Q: The target is the NADAR domain-containing protein from Bacteroidales, possibly just one domain of it. Target sequence: MNFYSIAPFIQEFYPEYYSIETYPVSECVAIRKVKEFWGILGNFAPTPIVINNVTFKTSELLFQLMKFKDEEPVKAVFSANNPKMTTKHWEKTHRREDWGKIIVDAMKFCLTKKYEQSEDFRKELERSKGKYIVEDQTSFPKKTPDTWGVKQQGDNYVGPNLLGRLLMELRDNGKLEYKLPDDAFTFLQYLK
The binder is a 64-residue minibinder, and it is the first running best. Starting sequence: QSYYPLLSGMSNEELFAFLRTMGAKDDELSEEIAEVVEERFDEEEMSDSMFDAFLEVIEEIMRR

Predicted complex (target, then binder):
């Protein structure tokens, strides 16, 4: 149990996703590096999203920006070469206090926009039909996967796999249901 | 090919020197160093000032 800990706010605010999943490797498509097979399904793929005439180069960038309501971190993250690291700098002091309550809805929003706007993403998602989708973090140095992914253990991928689960929901249902607070898009006012 | 076994054995100071010496020569290396740095920061094994130093160099190496 502790070997595969899921972020505690998932248990409180998203109990439907609070579980460790197991997938036979032979029945999976696995998201790894952007340039590898299935890389378009991952958040670092160059599948731009446009909102209010602002272009976000990746769903990852859009997701990270949703953590902030203040101008300084928003501009810094938007212009960064490594948005994920830049976000870690700013989120200790500027991350919205309710992030844990909205984190999954924010990811659902980002994936929904990617689905609406990227034909390549829609096609690759459809091509995965009949298989489980996992975010494969086996090569990462941490012993356990984070909330979003899995690590290979023998003939299985094991982990929370929240990204893969949301992608399978989107693929199989054609949409994701999400609810965001009225101030979820405050960051957009600082971007042009 | 993964650099993680090599990197995981380095102290923060050794890792920083390695980044400055070798990171610009290999995009995969600088990306994997960033992942190690992020993990150590998340686990509170790295000070804010040290993390900021890594971030500055990584941004410079990525030069975009």
């Amino acid at each position: 149990m502790n070997f595969y800990s899921i972020a505690p706010f998932i248990q409180e605010f998203y109990p439907e996703y609070y579980s460790i999943e197991t997938y036979p490797v032979s029945e999976c498509v696995a998201i790894r590096k952007v340039k590898e097979f299935w890389g378009i399904l991952g958040n670092f793929a160059p599948t731009p999203i446009v909102i209010n005439n602002v272009t976000f180069k990746t769903s990852e960038l859009l997701f990270q920006l949703m953590k902030f309501k203040d101008e300084e971190p928003v501009k810094a993250v938007f212009s960064a070469n490594n948005p994920k690291m830049t976000t870690k700098h700013w989120e200790k002091t500027h991350r919205r206090e309710d992030w844990g309550k909205i984190i999954v809805d924010a990811m659902k929003f980002c994936l929904t926009k990617k689905y609406e706007q990227s034909e390549d993403f829609r096609k690759e998602l459809e091509r995965s039909k009949g298989k489980y989708i996992v975010e494969d973090q086996t090569s990462f140095p941490k012993k356990t996967p984070d909330t979003w992914g899995v690590k290979q253990q023998g003939d299985n991928y094991v982990g929370p796999n929240l990204l893969g689960r949301l992608l399978m929901e989107l693929r199989d249902n054609g949409k994701l249901e999400y609810k965001l607070p009225d101030d979820a898009f405050t960051f957009l006012q600082y971007l042009k | 090919q993964s650099y993680y076994p090599l990197l995981s054995g380095m102290s923060n100071e050794e890792l920083f020197a390695f980044l400055r010496t070798m990171g610009a020569k290999d995009d995969e290396l600088s990306e994997e160093i960033a992942e190690v740095v992020e993990e150590r920061f998340d686990e509170e094994e790295m000070s804010d000032s040290m993390f900021d130093a890594f971030l500055e160099v990584i941004e410079e190496i990525m030069r975009r």
Nothing here is measured: the structures are predicted, and each effect on binding is a computed judgement drawn from how a structure prediction model rated the interface. How would you rate glutamate 35 to arginine (helix 3) with glutamate 59 to phenylalanine (helix 4) as a change to the binder's predicted binding?

A: Harmful, most likely, and by a large margin. The binder's Glu59 packs on the target's Ala80 and Asn81 and hydrogen-bonds to Asn81 and to the backbone of Asn81 and Asn82. Glu35 only grazes the target's Lys84. The model cannot place this candidate reliably, so its new contacts are unreadable. Phenylalanine cannot replace those side-chain hydrogen bonds, which may be part of the problem.

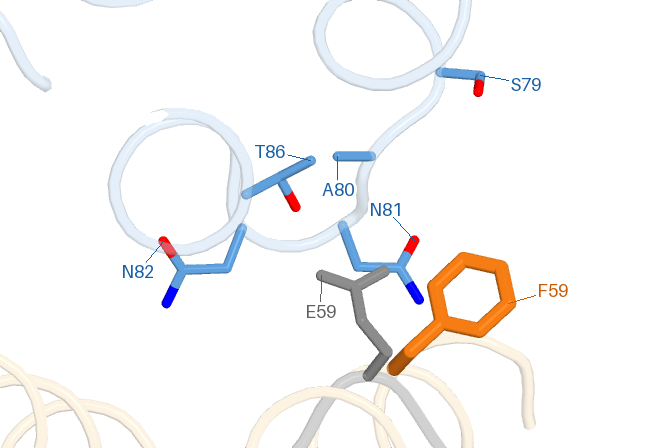
Glutamate 59 to phenylalanine, with the old side chain in gray, the new one in orange and the target's Ala80, Asn81 and Asn82 among the residues in blue. Dashes in these pictures mark polar contacts in a single prediction; the text goes by what most predictions agree on, which may be fewer bonds.

Q: Is it correct to say that a candidate with glutamate 38 to isoleucine and phenylalanine 41 to leucine, both in helix 3, outperforms the running best?

A: Incorrect; it is predicted to bind far worse. Glu38 packs on the target's Lys84, Met85 and Lys88 and forms a salt bridge with Lys84, while Phe41 packs on Lys88 and Lys92. No dependable pose emerges for the pair. Isoleucine gives up the charge and leucine the aromatic ring, but the two losses can't be weighed separately.

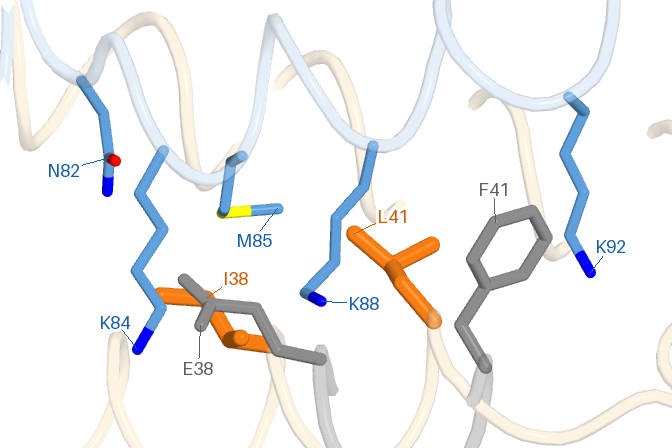
Glutamate 38 to isoleucine and phenylalanine 41 to leucine, laid onto the earlier design's pose, near the target's Lys84, Met85, Lys88 and Lys92.

Q: Is the candidate with isoleucine 58 to phenylalanine plus glutamate 59 to glycine, neighbors in helix 4, predicted to be a weaker binder than the running best, or a stronger one?

A: Much weaker, most likely. Ile58 packs on the target's Met85, and Glu59 holds Ala80, Asn81 and Asn82 as before. The predicted pose is again too uncertain to show what replaces them. Glycine has no side chain with which to make Glu59's hydrogen bonds, a plausible cause, though the larger Phe58 could share the blame.

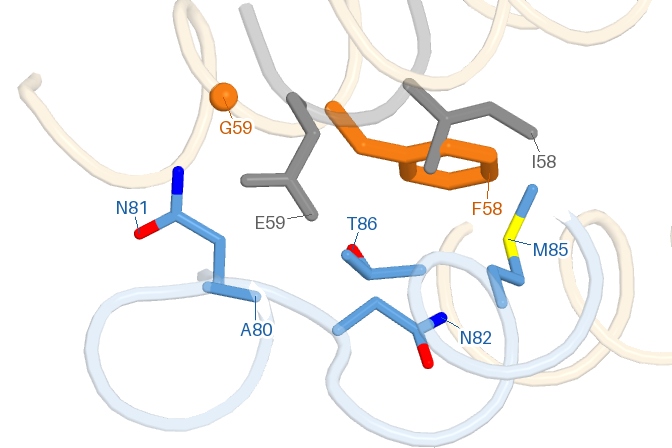
Isoleucine 58 to phenylalanine and glutamate 59 to glycine, near the target's Asn81, Asn82 and Met85.

Q: If glutamate 39 to arginine (helix 3) and isoleucine 58 to tryptophan (helix 4) were adopted, would they be worth keeping?

A: No, binding is expected to decline sharply. Arg39 still packs on the target's Pro141 and Lys142, but Glu39's hydrogen bond to the backbone of Lys142 is gone. Trp58 leaves Met85 for Asn82. Elsewhere, the binder's Asp42 no longer packs on Lys88, Glu43 loses its salt bridge with Lys142, and Met62 loses Asn82. Putting a positive arginine beside a lysine probably doesn't help, but the pair can't be untangled.

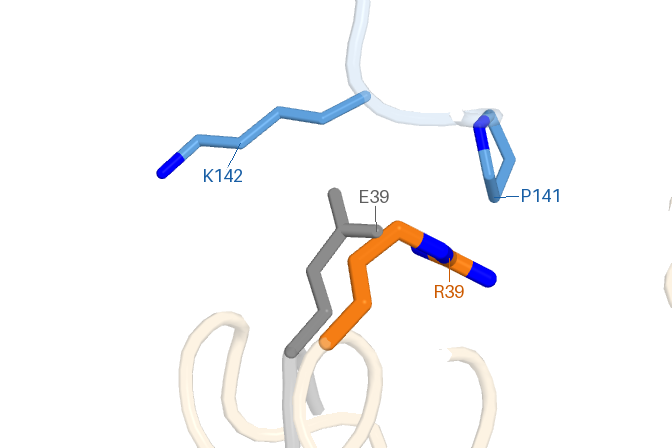
Glutamate 39 to arginine, beside the target's Pro141 and Lys142.

Q: How would you rate alanine 34 to phenylalanine (helix 3) with phenylalanine 51 to tryptophan (helix 4)?

A: Harmful, most likely, and strongly so. Ala34 lies close to the target's Asn82 and Met85 with little real contact, and Phe51 packs on Met85, Lys88 and His89. The model settles on no reliable arrangement for the candidate. Both mutations add bulk, so crowding is a reasonable guess, but no more than that.

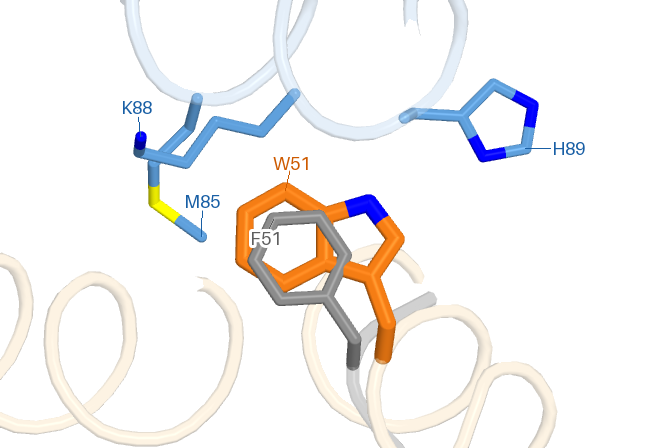
Phenylalanine 51 to tryptophan, laid onto the earlier design's pose, near the target's Met85, Lys88 and His89.

Q: Does a candidate with phenylalanine 41 to tyrosine and glutamate 43 to tyrosine, both in helix 3, outperform the running best?

A: It does not; the prediction is far worse. Phe41 packs on the target's Lys88 and Lys92, and Glu43 forms a salt bridge with Lys142. The candidate's pose can't be trusted, so its contacts stay unknown. Tyr43 lacks the negative charge that paired with Lys142, whereas Tyr41 at least keeps an aromatic ring. That makes position 43 the likelier suspect, not a proven one.

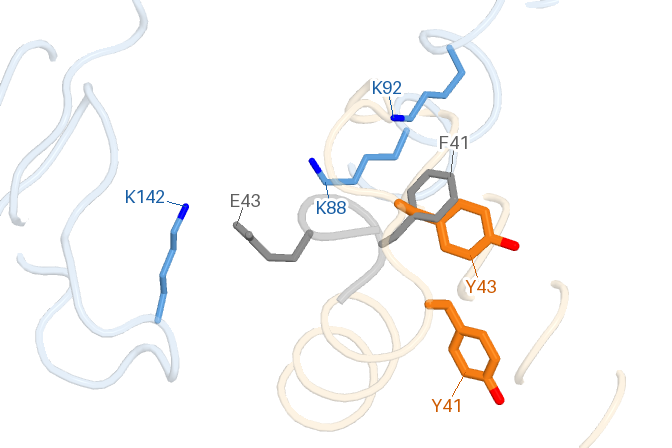
Phenylalanine 41 to tyrosine and glutamate 43 to tyrosine, laid onto the earlier design's pose, near the target's Lys88, Lys92 and Lys142.

Q: Is tyrosine 4 to arginine, alone in helix 1, predicted to weaken or strengthen binding?

A: Weaken it, most likely, and plainly. Tyr4 packs on the target's Ser139, Phe140 and Pro141; Arg4 makes no lasting contact with the target. The binder's Glu39, Asp42 and Met62 also lose packing, on Lys142, Lys88 and Asn82 respectively. With only one mutation, the drop traces to this position. A charged chain probably suits this partly greasy patch less well than an aromatic one.

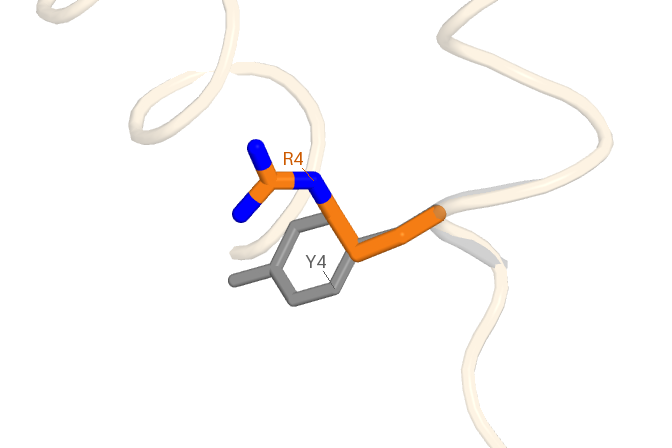
Tyrosine 4 to arginine, with the old binder laid onto the new pose and no target residue close enough to be drawn.

Q: If phenylalanine 41 to valine (helix 3) and glutamate 59 to glutamine (helix 4) were adopted, would they be worth keeping?

A: No, binding is predicted to fall a long way. The starting contacts at stake are Phe41's packing on the target's Lys88 and Lys92, and Glu59's hold on Ala80, Asn81 and Asn82. No credible pose shows what survives. Valine is smaller and has no ring; glutamine stays polar but loses the charge. Either change might matter.

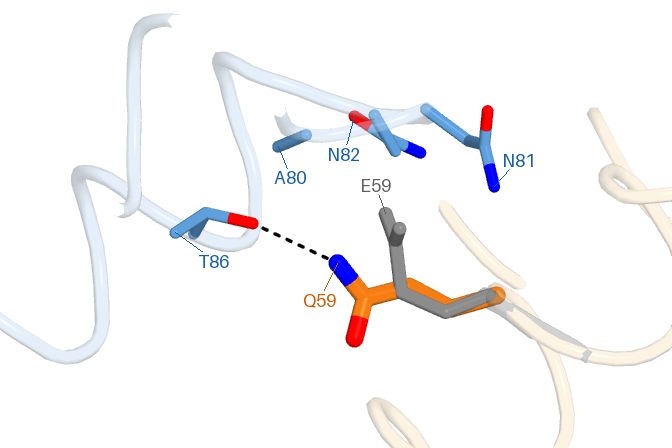
Glutamate 59 to glutamine, near the target's Ala80, Asn81 and Asn82.

Q: How would you rate phenylalanine 41 to tyrosine (helix 3) with methionine 62 to leucine (helix 4)?

A: Beneficial, most likely. Tyr41 still packs on the target's Lys88, and it now hydrogen-bonds to Lys92 where Phe41 only packed. Leu62 keeps Asn81 but loses Met62's contact with Asn82. Tyrosine's added polarity may suit the lysines, though the gain belongs to the pair. Tyr41 and Leu62 both carry forward in the new running best.

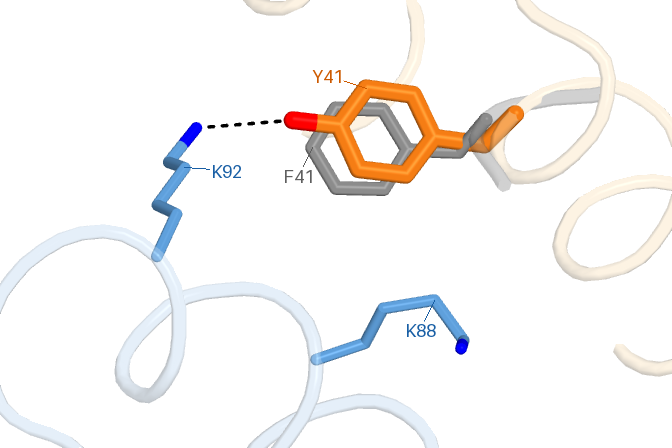
Phenylalanine 41 to tyrosine, near the target's Lys88 and Lys92.

Q: Does glutamate 38 to methionine, in helix 3, outperform that new running best?

A: Yes, it is predicted to bind better. Met38 gives up Glu38's salt bridge with the target's Lys84 but still packs on Lys84, Met85 and Lys88. Elsewhere, the binder's Glu28 gains a salt bridge with Lys33. A greasy, flexible side chain probably suits a spot next to Met85. Met38 joins the running best.

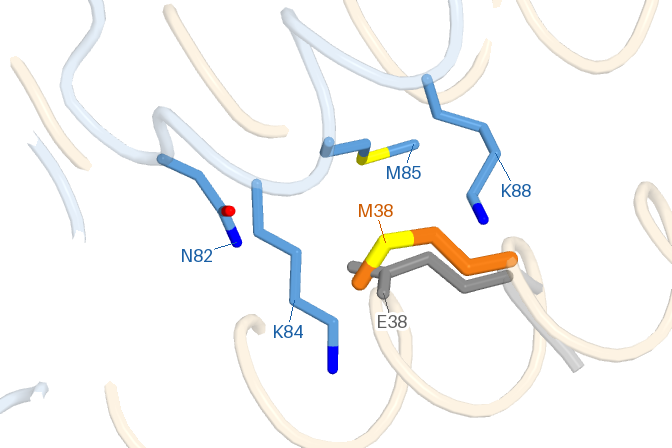
Glutamate 38 to methionine, near the target's Lys84, Met85 and Lys88.

Q: Is the candidate with tyrosine 41 to leucine (helix 3) and isoleucine 58 to methionine (helix 4) predicted to be a stronger binder than the running best, or a weaker one?

A: Weaker, most likely, by a plain margin. Leu41 still packs on the target's Lys88 but loses both the packing on Lys92 and the hydrogen bond to it. Met58 keeps Ile58's contact with Met85. The binder's Asp42 also stops packing on Lys88. Leucine has no polar group to hydrogen-bond with Lys92, which may explain part of the drop. Tyr41 and Ile58 stay.

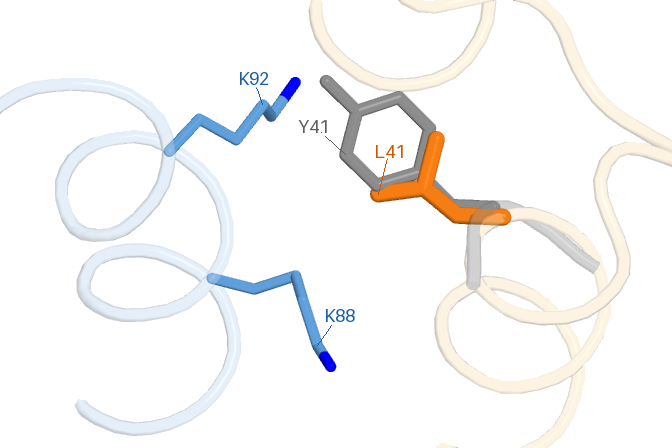
Tyrosine 41 to leucine, near the target's Lys88 and Lys92.

Q: If aspartate 27 to lysine and glutamate 39 to aspartate, both in helix 3, were adopted, would they be worth keeping?

A: Yes, binding is predicted to improve with them. Position 27 has no lasting contact with the target before or after. Asp39 drops Glu39's packing on Pro141 and its hydrogen bond to the backbone of Lys142, but it still packs on Lys142 and gains a salt bridge with it. That opposite-charge pairing may help, though Lys27's share is unknown. Both mutations enter the running best.

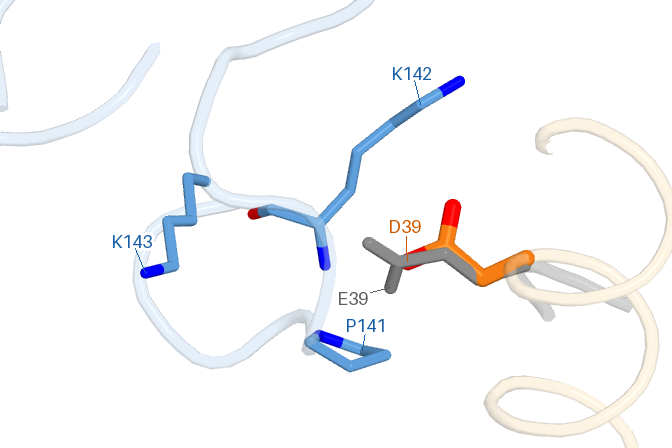
Glutamate 39 to aspartate, near the target's Pro141, Lys142 and Lys143.

Q: How would you rate tyrosine 4 to phenylalanine (helix 1) with glutamate 59 to isoleucine (helix 4)?

A: Harmful, most likely, and severely. Phe4 keeps Tyr4's packing on the target's Ser139, Phe140 and Pro141. Ile59 loses the packing on Ala80 and Asn81 and all of Glu59's side-chain hydrogen bonds, leaving one from its own backbone to Asn81. The contacts point toward position 59, since isoleucine's side chain cannot hydrogen-bond, but the two mutations were not separated.

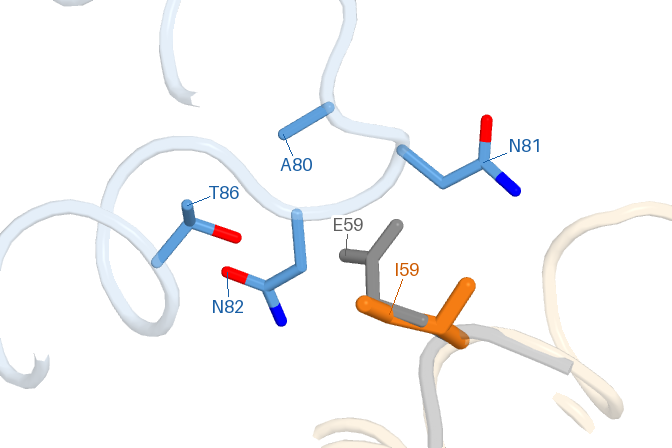
Glutamate 59 to isoleucine, near the target's Ala80, Asn81 and Asn82.

Q: Does a candidate with serine 2 to glutamate (the loop before helix 1) and isoleucine 58 to phenylalanine (helix 4) outperform the running best?

A: No; it is predicted to be far worse. The mutated sites themselves hardly change: residue 2 still just brushes the target's Ser139, and Phe58 still packs on Met85. The losses are elsewhere, in the binder's Glu35 salt bridge with Lys84 and Val37's packing on Met85. The larger Phe58 may disturb its surroundings, but the contacts don't settle the cause.

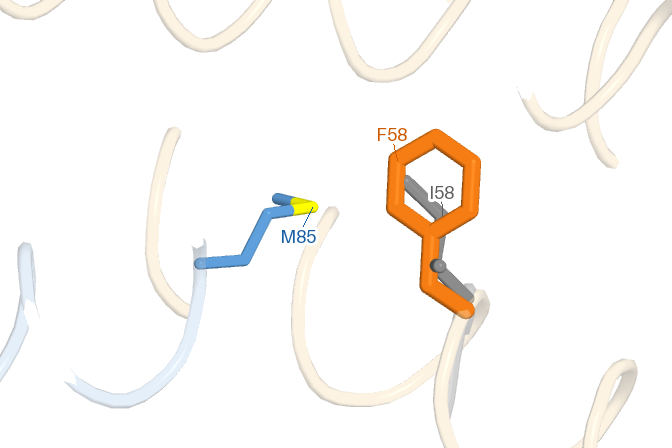
Isoleucine 58 to phenylalanine, near the target's Met85.

Q: Is the candidate with glutamate 32 to glutamine and aspartate 42 to tyrosine, both in helix 3, predicted to be a weaker binder than the running best, or a stronger one?

A: Far weaker, most likely. Glu32's salt bridge with the target's Lys33 is reduced to a glancing touch by Gln32. Asp42's packing and salt bridge with Lys88 vanish, and Tyr42 merely skims Lys142. The binder's Tyr41 also loses its packing on Lys88. Removing two negative charges that face lysines is a likely reason, with the shares unknown.

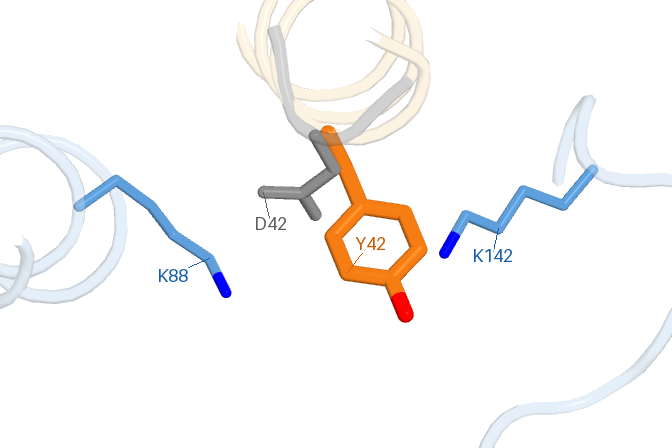
Aspartate 42 to tyrosine, near the target's Lys88 and Lys142.

Q: If aspartate 52 to proline, in helix 4, were adopted, would it be worth keeping?

A: Not especially; binding is predicted to stay about the same. Asp52 hydrogen-bonds to the target's His89, while Pro52 makes only marginal contact there. That bond probably contributes little in this setting. Asp52 stays in the running best.

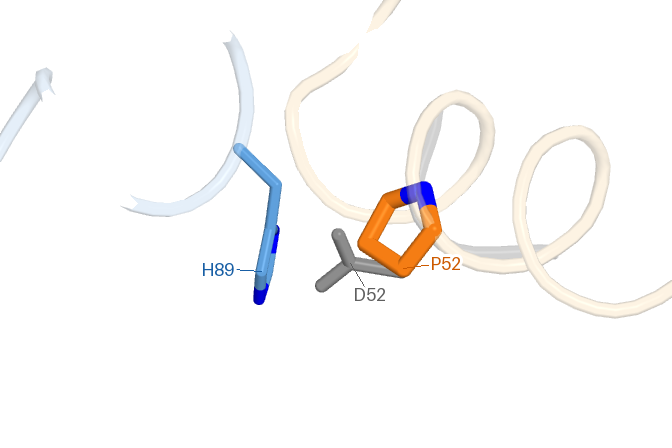
Aspartate 52 to proline, near the target's His89.

Q: Which design is the best overall, then?

A: It is the one carrying aspartate 27 to lysine, glutamate 38 to methionine, glutamate 39 to aspartate, phenylalanine 41 to tyrosine and methionine 62 to leucine. It is predicted to bind far better than the starting design. Final sequence: QSYYPLLSGMSNEELFAFLRTMGAKDKELSEEIAEVVMDRYDEEEMSDSMFDAFLEVIEEILRR

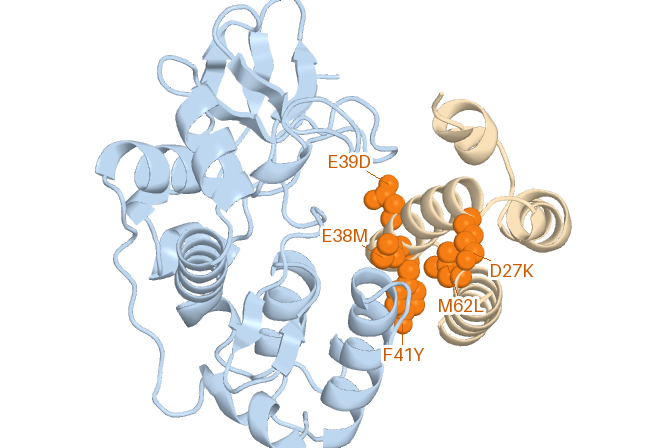
The whole final complex, with the target in pale blue, the binder in pale orange and the side chains that differ from the start as orange spheres.

Q: What does this target want from a binder?

A: The predictions favor negative charge facing its lysines. In the final model, Glu28 and Glu32 pair with Lys33, Glu35 with Lys84, Asp39 and Glu43 with Lys142, Asp42 with Lys88, and Asp48 with Lys92. Candidates that neutralized 42 or 43, or put arginine at 35 or 39, all did far worse, though always alongside a second mutation. The rule has limits: at 38, methionine beats glutamate.

Around Met85, greasy side chains fit: Val37, Met38, Phe51, Leu55 and Ile58. Keeping Ile58 looks safest, since phenylalanine, tryptophan and methionine all came with losses, again in pairs. Position 41 favors tyrosine, which can both pack and hydrogen-bond by the lysines; leucine and valine appeared only in losing pairs, and tyrosine itself lost when Tyr43 came with it.

Glu59 deserves protection for its hydrogen bonds at Asn81 and Asn82: phenylalanine, glycine, glutamine and isoleucine all accompanied large predicted drops. At position 4, an aromatic ring suits the Ser139 to Pro141 stretch, and arginine is the clearest thing to avoid, having failed alone. Position 52 appears more forgiving.